A histidine sits among lysines, arginines and glutamates on the helical side of the binding site in this target, a DUF4258 domain-containing protein from Gammaproteobacteria. Its ring can both pack against a partner and hydrogen bond to it. Strands and loops complete the site with a mix of nonpolar and polar side chains, and the binder is a helical miniprotein of 90 residues.

The target sequence is: MSKSEPLTIAEFPLTAKSAKRILRDLAENHTGRVKFSKHARERLEERDITIQQVLCVLKSTSNRFHEGPYQTERGDWKMNVEGIASGESIRVPLTLKRHEDDPQIFIITVINI

The starting design is: SNLRALRKIGLKILEEALAALKAKGVKEKDIEILRRDMKKFLDENPSATFNNAWDQMDQLVFRYDLGTDENFAAADKVFDKYEAEYRRIQ

Backbone model:
């Protein structure tokens, strides 16, 4: 039985090019795997930034990395993705979780730059 | 000038936020790194808005792998306490 599968981390070390592709796939095709911490959701409200704007930054072909990707001791990948959505310059610090059966983007906060 | 007042309240927020993080178990070495980097930010950005300062704390807590919901909440509580005063000065 064929299943639609999200792109996962298949290389070591994770390159920026591969990270961009994984982020776009998850944000575009597997949006339920883009998770926001409680803190991130509060910050979105406080800065008048929408979830759609964040997803647009993650999907953007012109986004860039402010920091990372770099690996934590737990094996997850941290990065700061920057882009413009709806005229707002936004930085999205996130963790790309390394899960055997549940790859996901975990957004920790959102920064308006 | 208001820049001196901003630095004063920014440092007050910083020390209270660090105390709250320490109370949550953040180790002293990480507290000193946060203090160093946040002071550097305040020095380099004397006209930082409340949001600029709050976002910088988020970035540093994330950068140094301290970004649990509990730690963010502890720091946020301190920022919430001083928000009106900071914005009045800025």
């Amino acid at each position: 039985m064929s299943k639609s599968e999200p792109l996962t981390i298949a290389e070591f070390p994770l390159t920026a090019k591969s990270a961009k592709r994984i982020l776009r796939d998850l944000a575009e095709n597997h949006t339920g795997r883009v998770k926001f911490s409680k803190h991130a959701r509060e910050r979105l409200e406080e800065r008048d930034i929408t979830i759609q704007q964040v997803l647009c930054v993650l999907k953007s072909t012109s986004n860039r990395f402010h920091e990372g990707p770099y690996q934590t001791e737990r094996g997850d990948w941290k990065m700061n993705v920057e882009g413009i959505a709806s005229g707002e310059s936004i930085r999205v610090p996130l963790t790309l979780k390394r899960h055997e059966d549940d790859p996901q983007i975990f957004i920790i906060t959102v920064i308006n730059i | 000038s208001n820049l001196r007042a901003l630095r004063k309240i920014g440092l007050k927020i910083l020390e209270e936020a660090l105390a709250a993080l320490k109370a949550k178990g953040v180790k002293e070495k990480d507290i000193e790194i946060l203090r160093r980097d946040m002071k550097k930010f305040l020095d380099e950005n004397p006209s930082a808005t409340f949001n600029n300062a709050w976002d910088q704390m988020d970035q540093l807590v994330f950068r140094y792998d301290l970004g649990t919901d509990e730690n963010f909440a502890a720091a946020d509580k301190v920022f919430d306490k001083y928000e009106a005063e900071y914005r009045r000065i800025q």

Each round makes one replacement in the best design so far. All structures and binding outcomes here are a computer model's predictions, and none is measured.

The first round makes D80->K in helix 4 of the binder, and the replacement is predicted to be strongly beneficial. The aspartate has no lasting contact with the target, whereas the longer, positively charged lysine forms a salt bridge with target E46. Elsewhere, binder D69 begins to lean on target K38 and hydrogen bonds to the backbone of target H39. Either the new charge pair or this wider adjustment could account for the gain. K80 is carried forward.

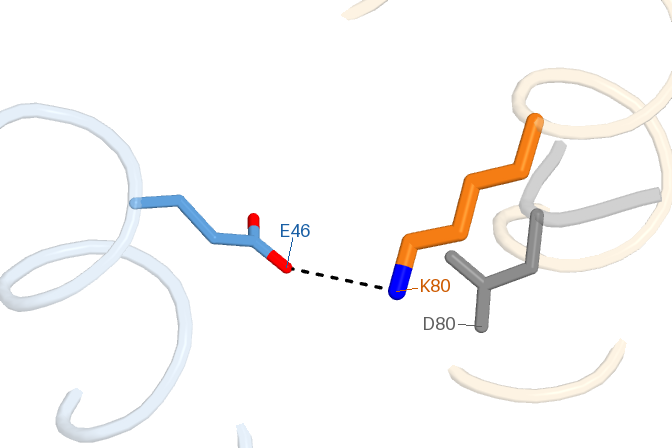
D80->K is shown with the old side chain in gray, the new one in orange and target E46 in blue. The close-ups each come from a single predicted structure, whose polar contacts are dashed; the description keeps to bonds found in a majority of the models.

D58->N, in helix 3, comes out behind in the prediction. The aspartate rests against target H39 and T109, hydrogen bonds to both, and forms a salt bridge with target R43. Asparagine has nearly the same shape and hydrogen bonds to H39 and R43, but gives up the charge pairing and the contact with T109. The bridge from binder D76 to R43 also disappears. Shape alone seems insufficient here, and D58 stays.

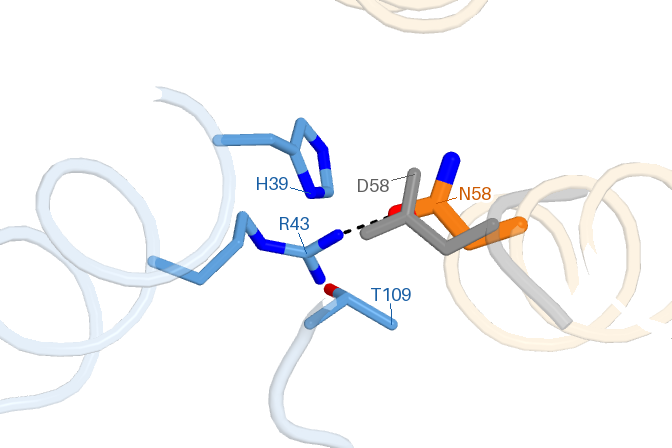
D58->N is shown with target H39, R43 and T109.

The next round, D69->E in helix 4, is predicted to be beneficial. Both acids lie against target K38 and hydrogen bond to the backbone of target H39, but glutamate also reaches the backbone of K38. Since the charge is unchanged, the extra methylene probably helps by placing the carboxylate where backbone amides can better donate to it. E69 joins the best design so far.

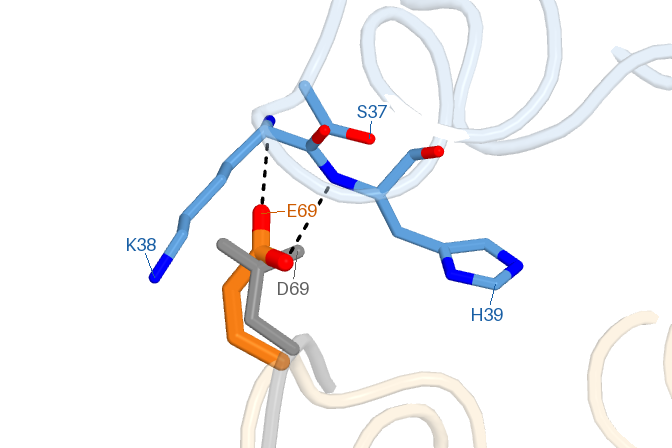
D69->E appears beside target S37, K38 and H39.

With F62->T in helix 3, the design comes out far behind in the prediction. Phenylalanine spreads across target K78, P93, L94 and I108. Threonine preserves the backbone hydrogen bond to K78, but its short side chain lies only against I108. The loss of nonpolar coverage is the likely cost, and new contacts from binder N51 and D58 to target R47 and R43 do not make up for it. F62 is retained.

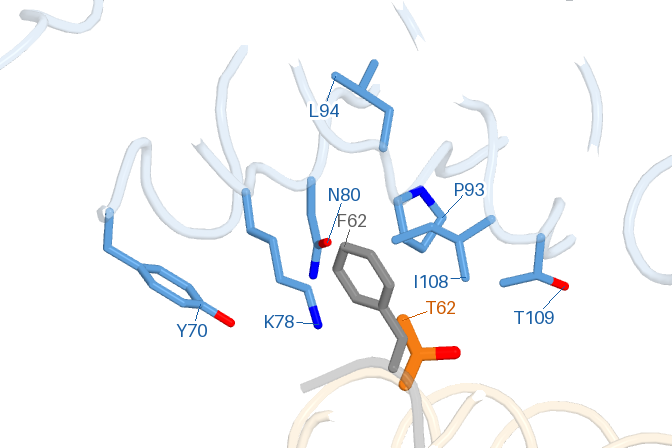
F62->T is shown among target residues including K78, P93, L94 and I108.

D65->Y, in the loop between helices 3 and 4, is predicted to be strongly deleterious. A salt bridge with target K78 gives way to an aromatic ring lying against target T72 and K78. Either the missing charge or the difficulty of fitting a bulky ring could be responsible, and this round alone cannot separate them. The binder keeps D65.

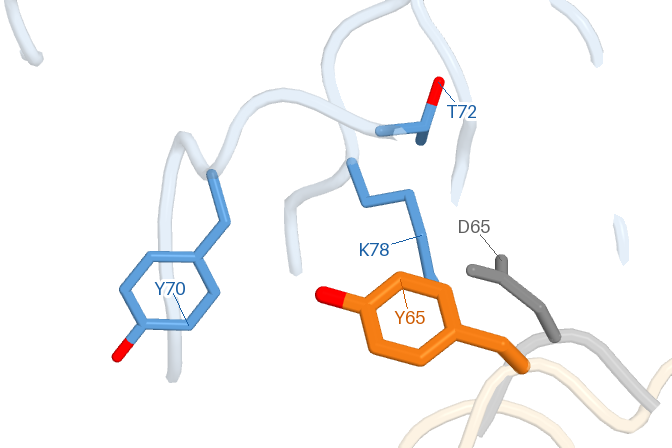
D65->Y is drawn with target Y70, T72 and K78.

Back in helix 3, F62->Y comes out behind in the prediction. Tyrosine keeps the ring's contacts with target K78, P93, L94 and I108, and adds a hydrogen bond to the backbone of L94, so the contacts do not explain the decline. One possibility is that stripping water from the hydroxyl costs more than the new bond returns. Phenylalanine remains in place.

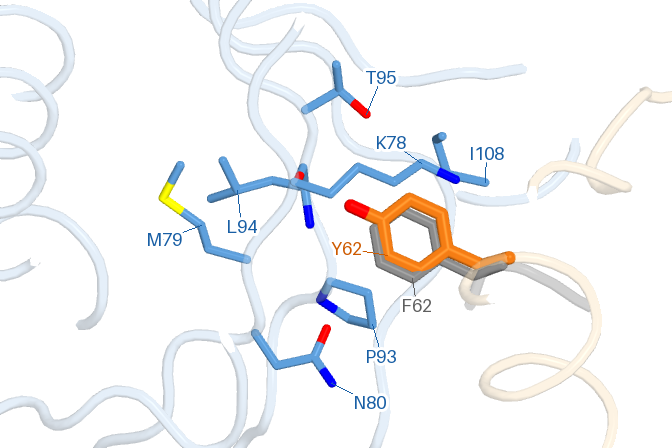
F62->Y is shown with nearby target residues including K78, P93, L94, T95 and I108.

The replacement W54->Q, also in helix 3, puts the design far ahead in the prediction. Tryptophan rests on target R43, and glutamine keeps that contact while adding a hydrogen bond to target R47. Binder N51 now hydrogen bonds to R47 too, and binder R63 and D65 gain contacts with target K78, although binder D76 loses its hydrogen bond to target H39. A slimmer polar side chain may suit these arginines and let the helix settle differently. Q54 is carried forward.

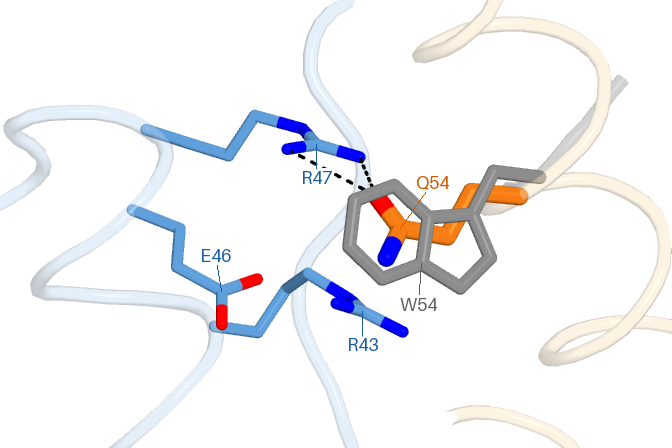
W54->Q appears with target R43, E46 and R47.

Shortening another helix 3 side chain, Q59->N, is predicted to be deleterious. Both amides hydrogen bond to target N80 and lie against target I111, so the contacts offer no clear reason. The greater reach of glutamine may allow the same interactions with less strain, and Q59 stays.

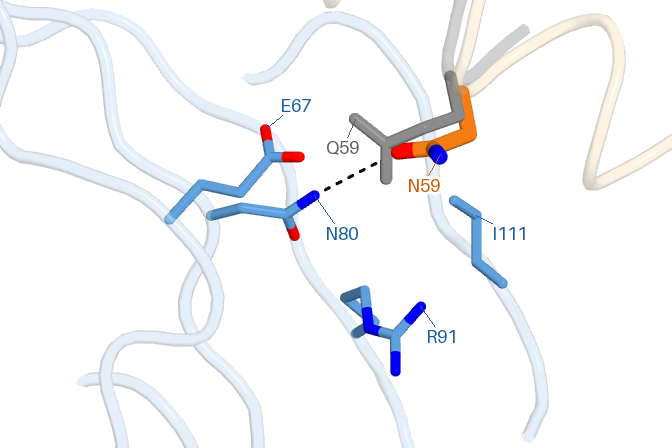
Q59->N is shown with target E67, N80, R91 and I111.

In the loop, D65->G is predicted to be neutral. Aspartate lies against target K78 and pairs with its charge, while glycine hardly reaches it. Binder Q59 also loses its hydrogen bond to target N80. The salt bridge thus looks dispensable in this design, which suggests that tyrosine's earlier penalty owes more to bulk than to lost charge. The best design so far still carries D65.

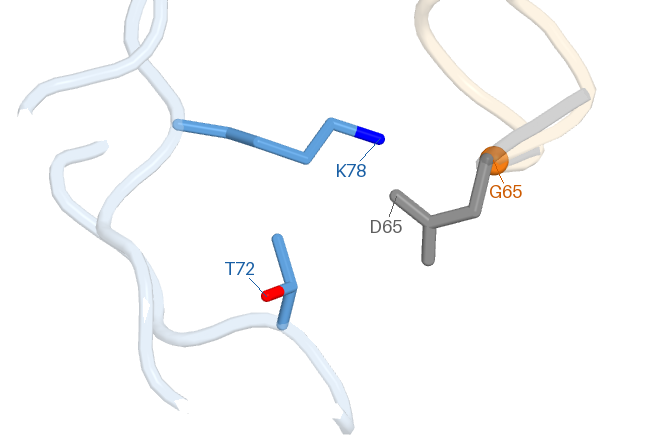
D65->G is drawn beside target T72 and K78.

D58->G leaves the design behind in the prediction. Without a side chain, this helix 3 position loses its hold on target H39, R43 and T109, and glycine may also loosen the helix. Binder D55 picks up a salt bridge with R43 and binder F72 meets T109, but these appear to be incomplete substitutes. D58 is kept.

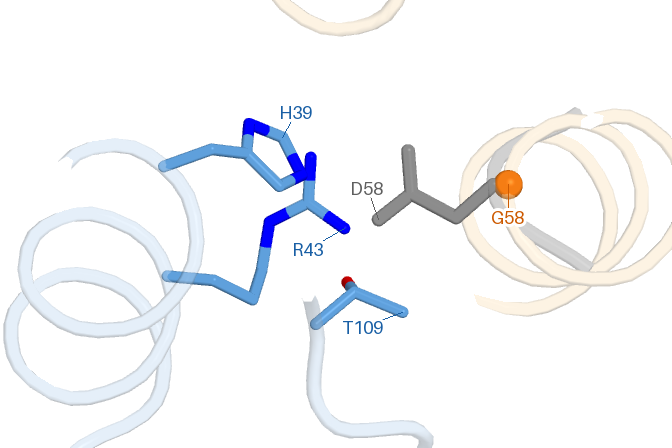
D58->G is shown with target H39, R43 and T109.

A charge reversal in helix 4, K80->E, comes out about level in the prediction. The salt bridge with target E46 becomes a close approach of two negative charges, while a like-charge encounter between the lysine and target R43 goes away. These effects may partly cancel. Even so, the result cautions against crediting the first round's large gain to the E46 bridge alone, and the contacts do not fully reconcile the two outcomes. K80 remains.

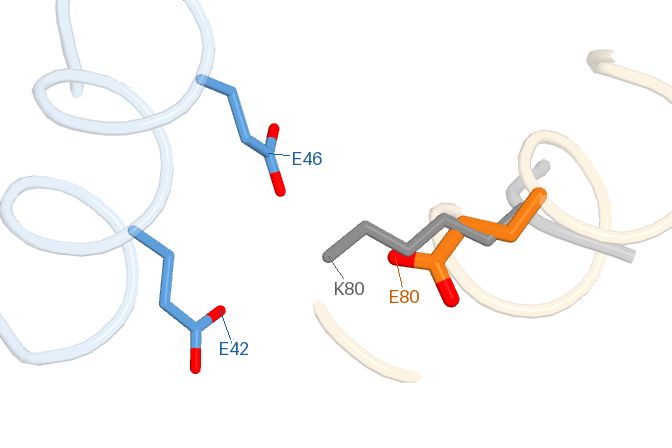
K80->E appears with target E42 and E46.

N51->W, in helix 3, is predicted to be neutral. Asparagine both touches target R47 and hydrogen bonds to it, whereas tryptophan only lies against it. A broad ring against an arginine may be worth about as much as the lost bond. The replacement is not carried forward.

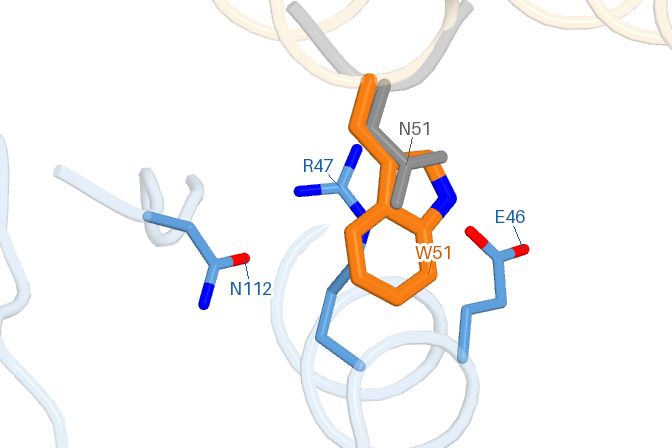
N51->W is shown with target E46, R47 and N112.

In the round that makes D58->M, the change is predicted to be deleterious. Methionine still touches target H39, but it loses the hydrogen bonds to H39 and target T109 and the salt bridge with target R43. Binder D55 again pairs with R43 without restoring the design. With asparagine, glycine and methionine all trailing, a short carboxylate seems the best match among those tried, and D58 stays.

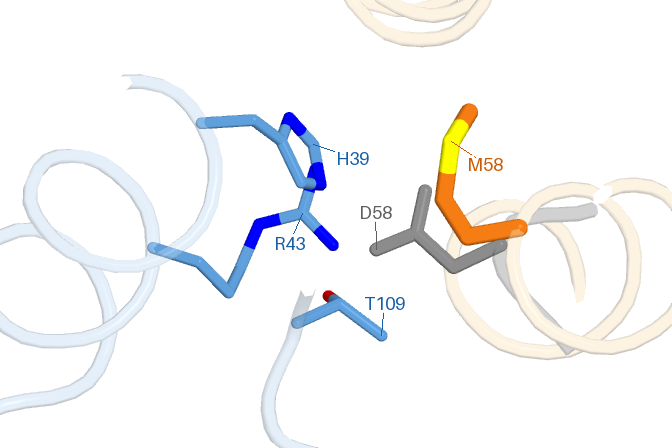
D58->M is drawn with target H39, R43 and T109.

A19->K, in helix 1, is neutral in the prediction. Neither side chain makes a lasting contact with the target, which probably explains the indifference. Binder R87 comes near the like charge of target R47, with no evident consequence. The best design so far keeps A19.

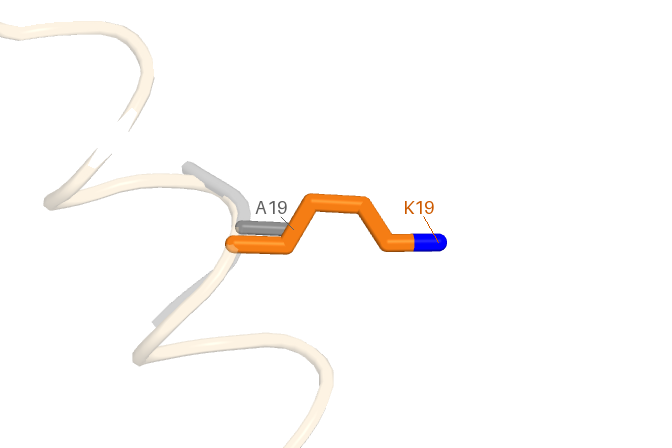
A19->K is shown with no target residue close enough to be drawn.

F62->P is predicted to be strongly deleterious. In the best design so far, phenylalanine lies against target K78, M79, N80, P93, L94 and I108 and makes a backbone hydrogen bond to K78. With proline, the binder cannot be placed reliably on the target, so no new contacts can be described. Proline removes the aromatic ring and lacks a backbone amide hydrogen, so it may well disturb both the interface and helix 3. F62 is retained.

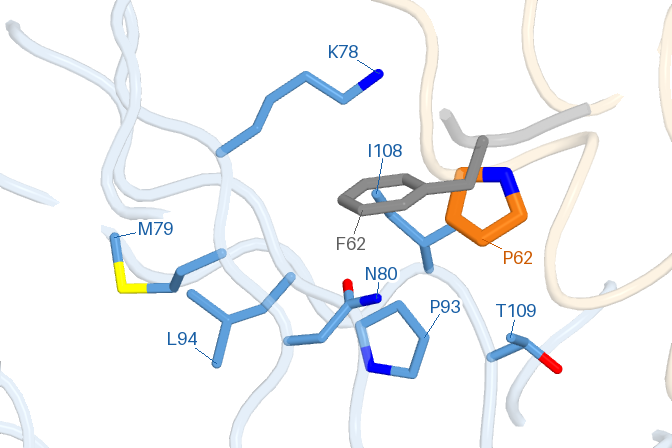
F62->P appears among target residues including K78, N80, P93, L94 and I108.

D76->Q, in helix 4, comes out roughly even in the prediction. Aspartate forms a salt bridge with target R43 but sits near the negative charges of target E42 and E46. Glutamine, which can both donate and accept, hydrogen bonds to R43 and E46 instead. Giving up attraction and repulsion together plausibly leaves little net change. D76 stays.

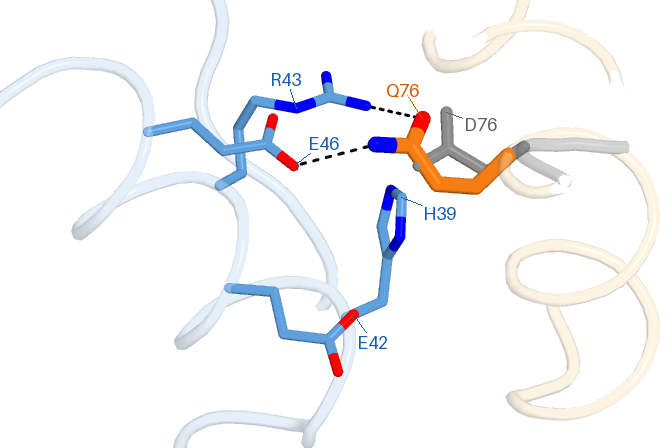
D76->Q is shown with target H39, E42, R43 and E46.

The loop replacement G67->D comes out ahead in the prediction. Glycine has no stable contact with the target, while aspartate forms a salt bridge with target K78 and rests against target I108. Nearby, binder R63 shifts its backbone hydrogen bond from K78 to target Y70, and binder D65 stops lying against K78 but keeps its salt bridge. The gain probably comes from engaging a loop position that had no side chain to offer. D67 is carried forward.

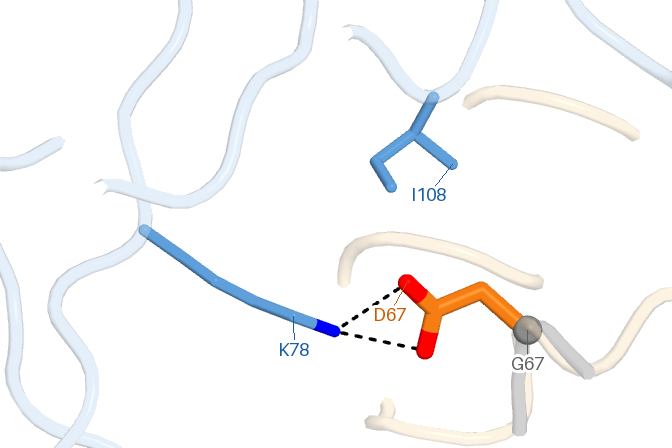
G67->D is drawn with target K78 and I108.

F72->A, in helix 4, is predicted to be neutral. Alanine still touches target H39 and I108, as the ring does. Binder E69 gains contacts with target S37 and H39, and binder D65 meets target T72, so small adjustments around the vacated space may offset the lost bulk. F72 is kept.

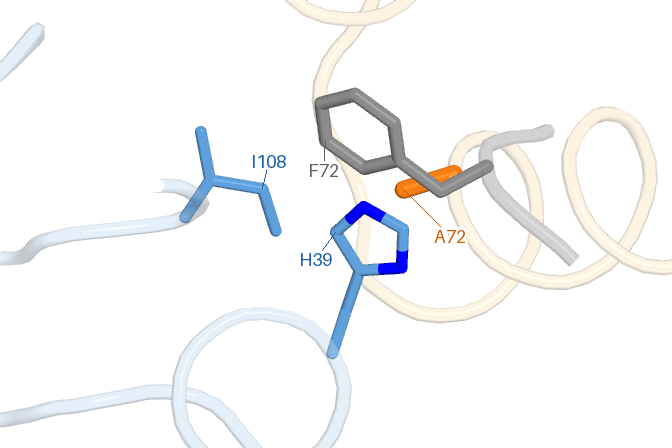
F72->A is shown with target H39 and I108.

The best design overall carries W54->Q/G67->D/D69->E/D80->K. It comes out far ahead of the start in the prediction, and its interface is modelled with confidence.

Its sequence is: SNLRALRKIGLKILEEALAALKAKGVKEKDIEILRRDMKKFLDENPSATFNNAQDQMDQLVFRYDLDTEENFAAADKVFKKYEAEYRRIQ

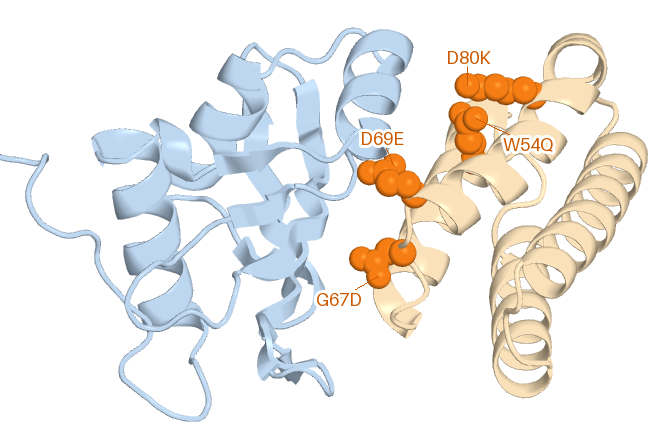
The whole final complex is shown with the target in pale blue, the binder in pale orange and the side chains that differ from the start as orange spheres.

The predictions favor a binder that meets this target with helix 3, helix 4 and the loop between them. Binder position 62 does best with phenylalanine, spread over target K78, P93, L94 and I108, and position 58 with an aspartate that joins target H39, R43 and T109. Around these, glutamine is preferred at binder position 54, facing target R43 and R47, and at 59, beside target N80 and I111. An aspartate at binder position 67 pairs with target K78, and a glutamate at 69 reaches the backbone of target K38 and H39. Lysine is favored over aspartate at binder position 80, though the similar result with glutamate suggests that positive charge is not essential.

Binder positions 19, 51, 72 and 76 each tolerate the one alternative tried, and 65 tolerates glycine. The changes to avoid, according to the predictions, are threonine, proline or even tyrosine at 62, loss of the carboxylate at 58, a shorter amide at 59, and a bulky aromatic ring at 54 or 65.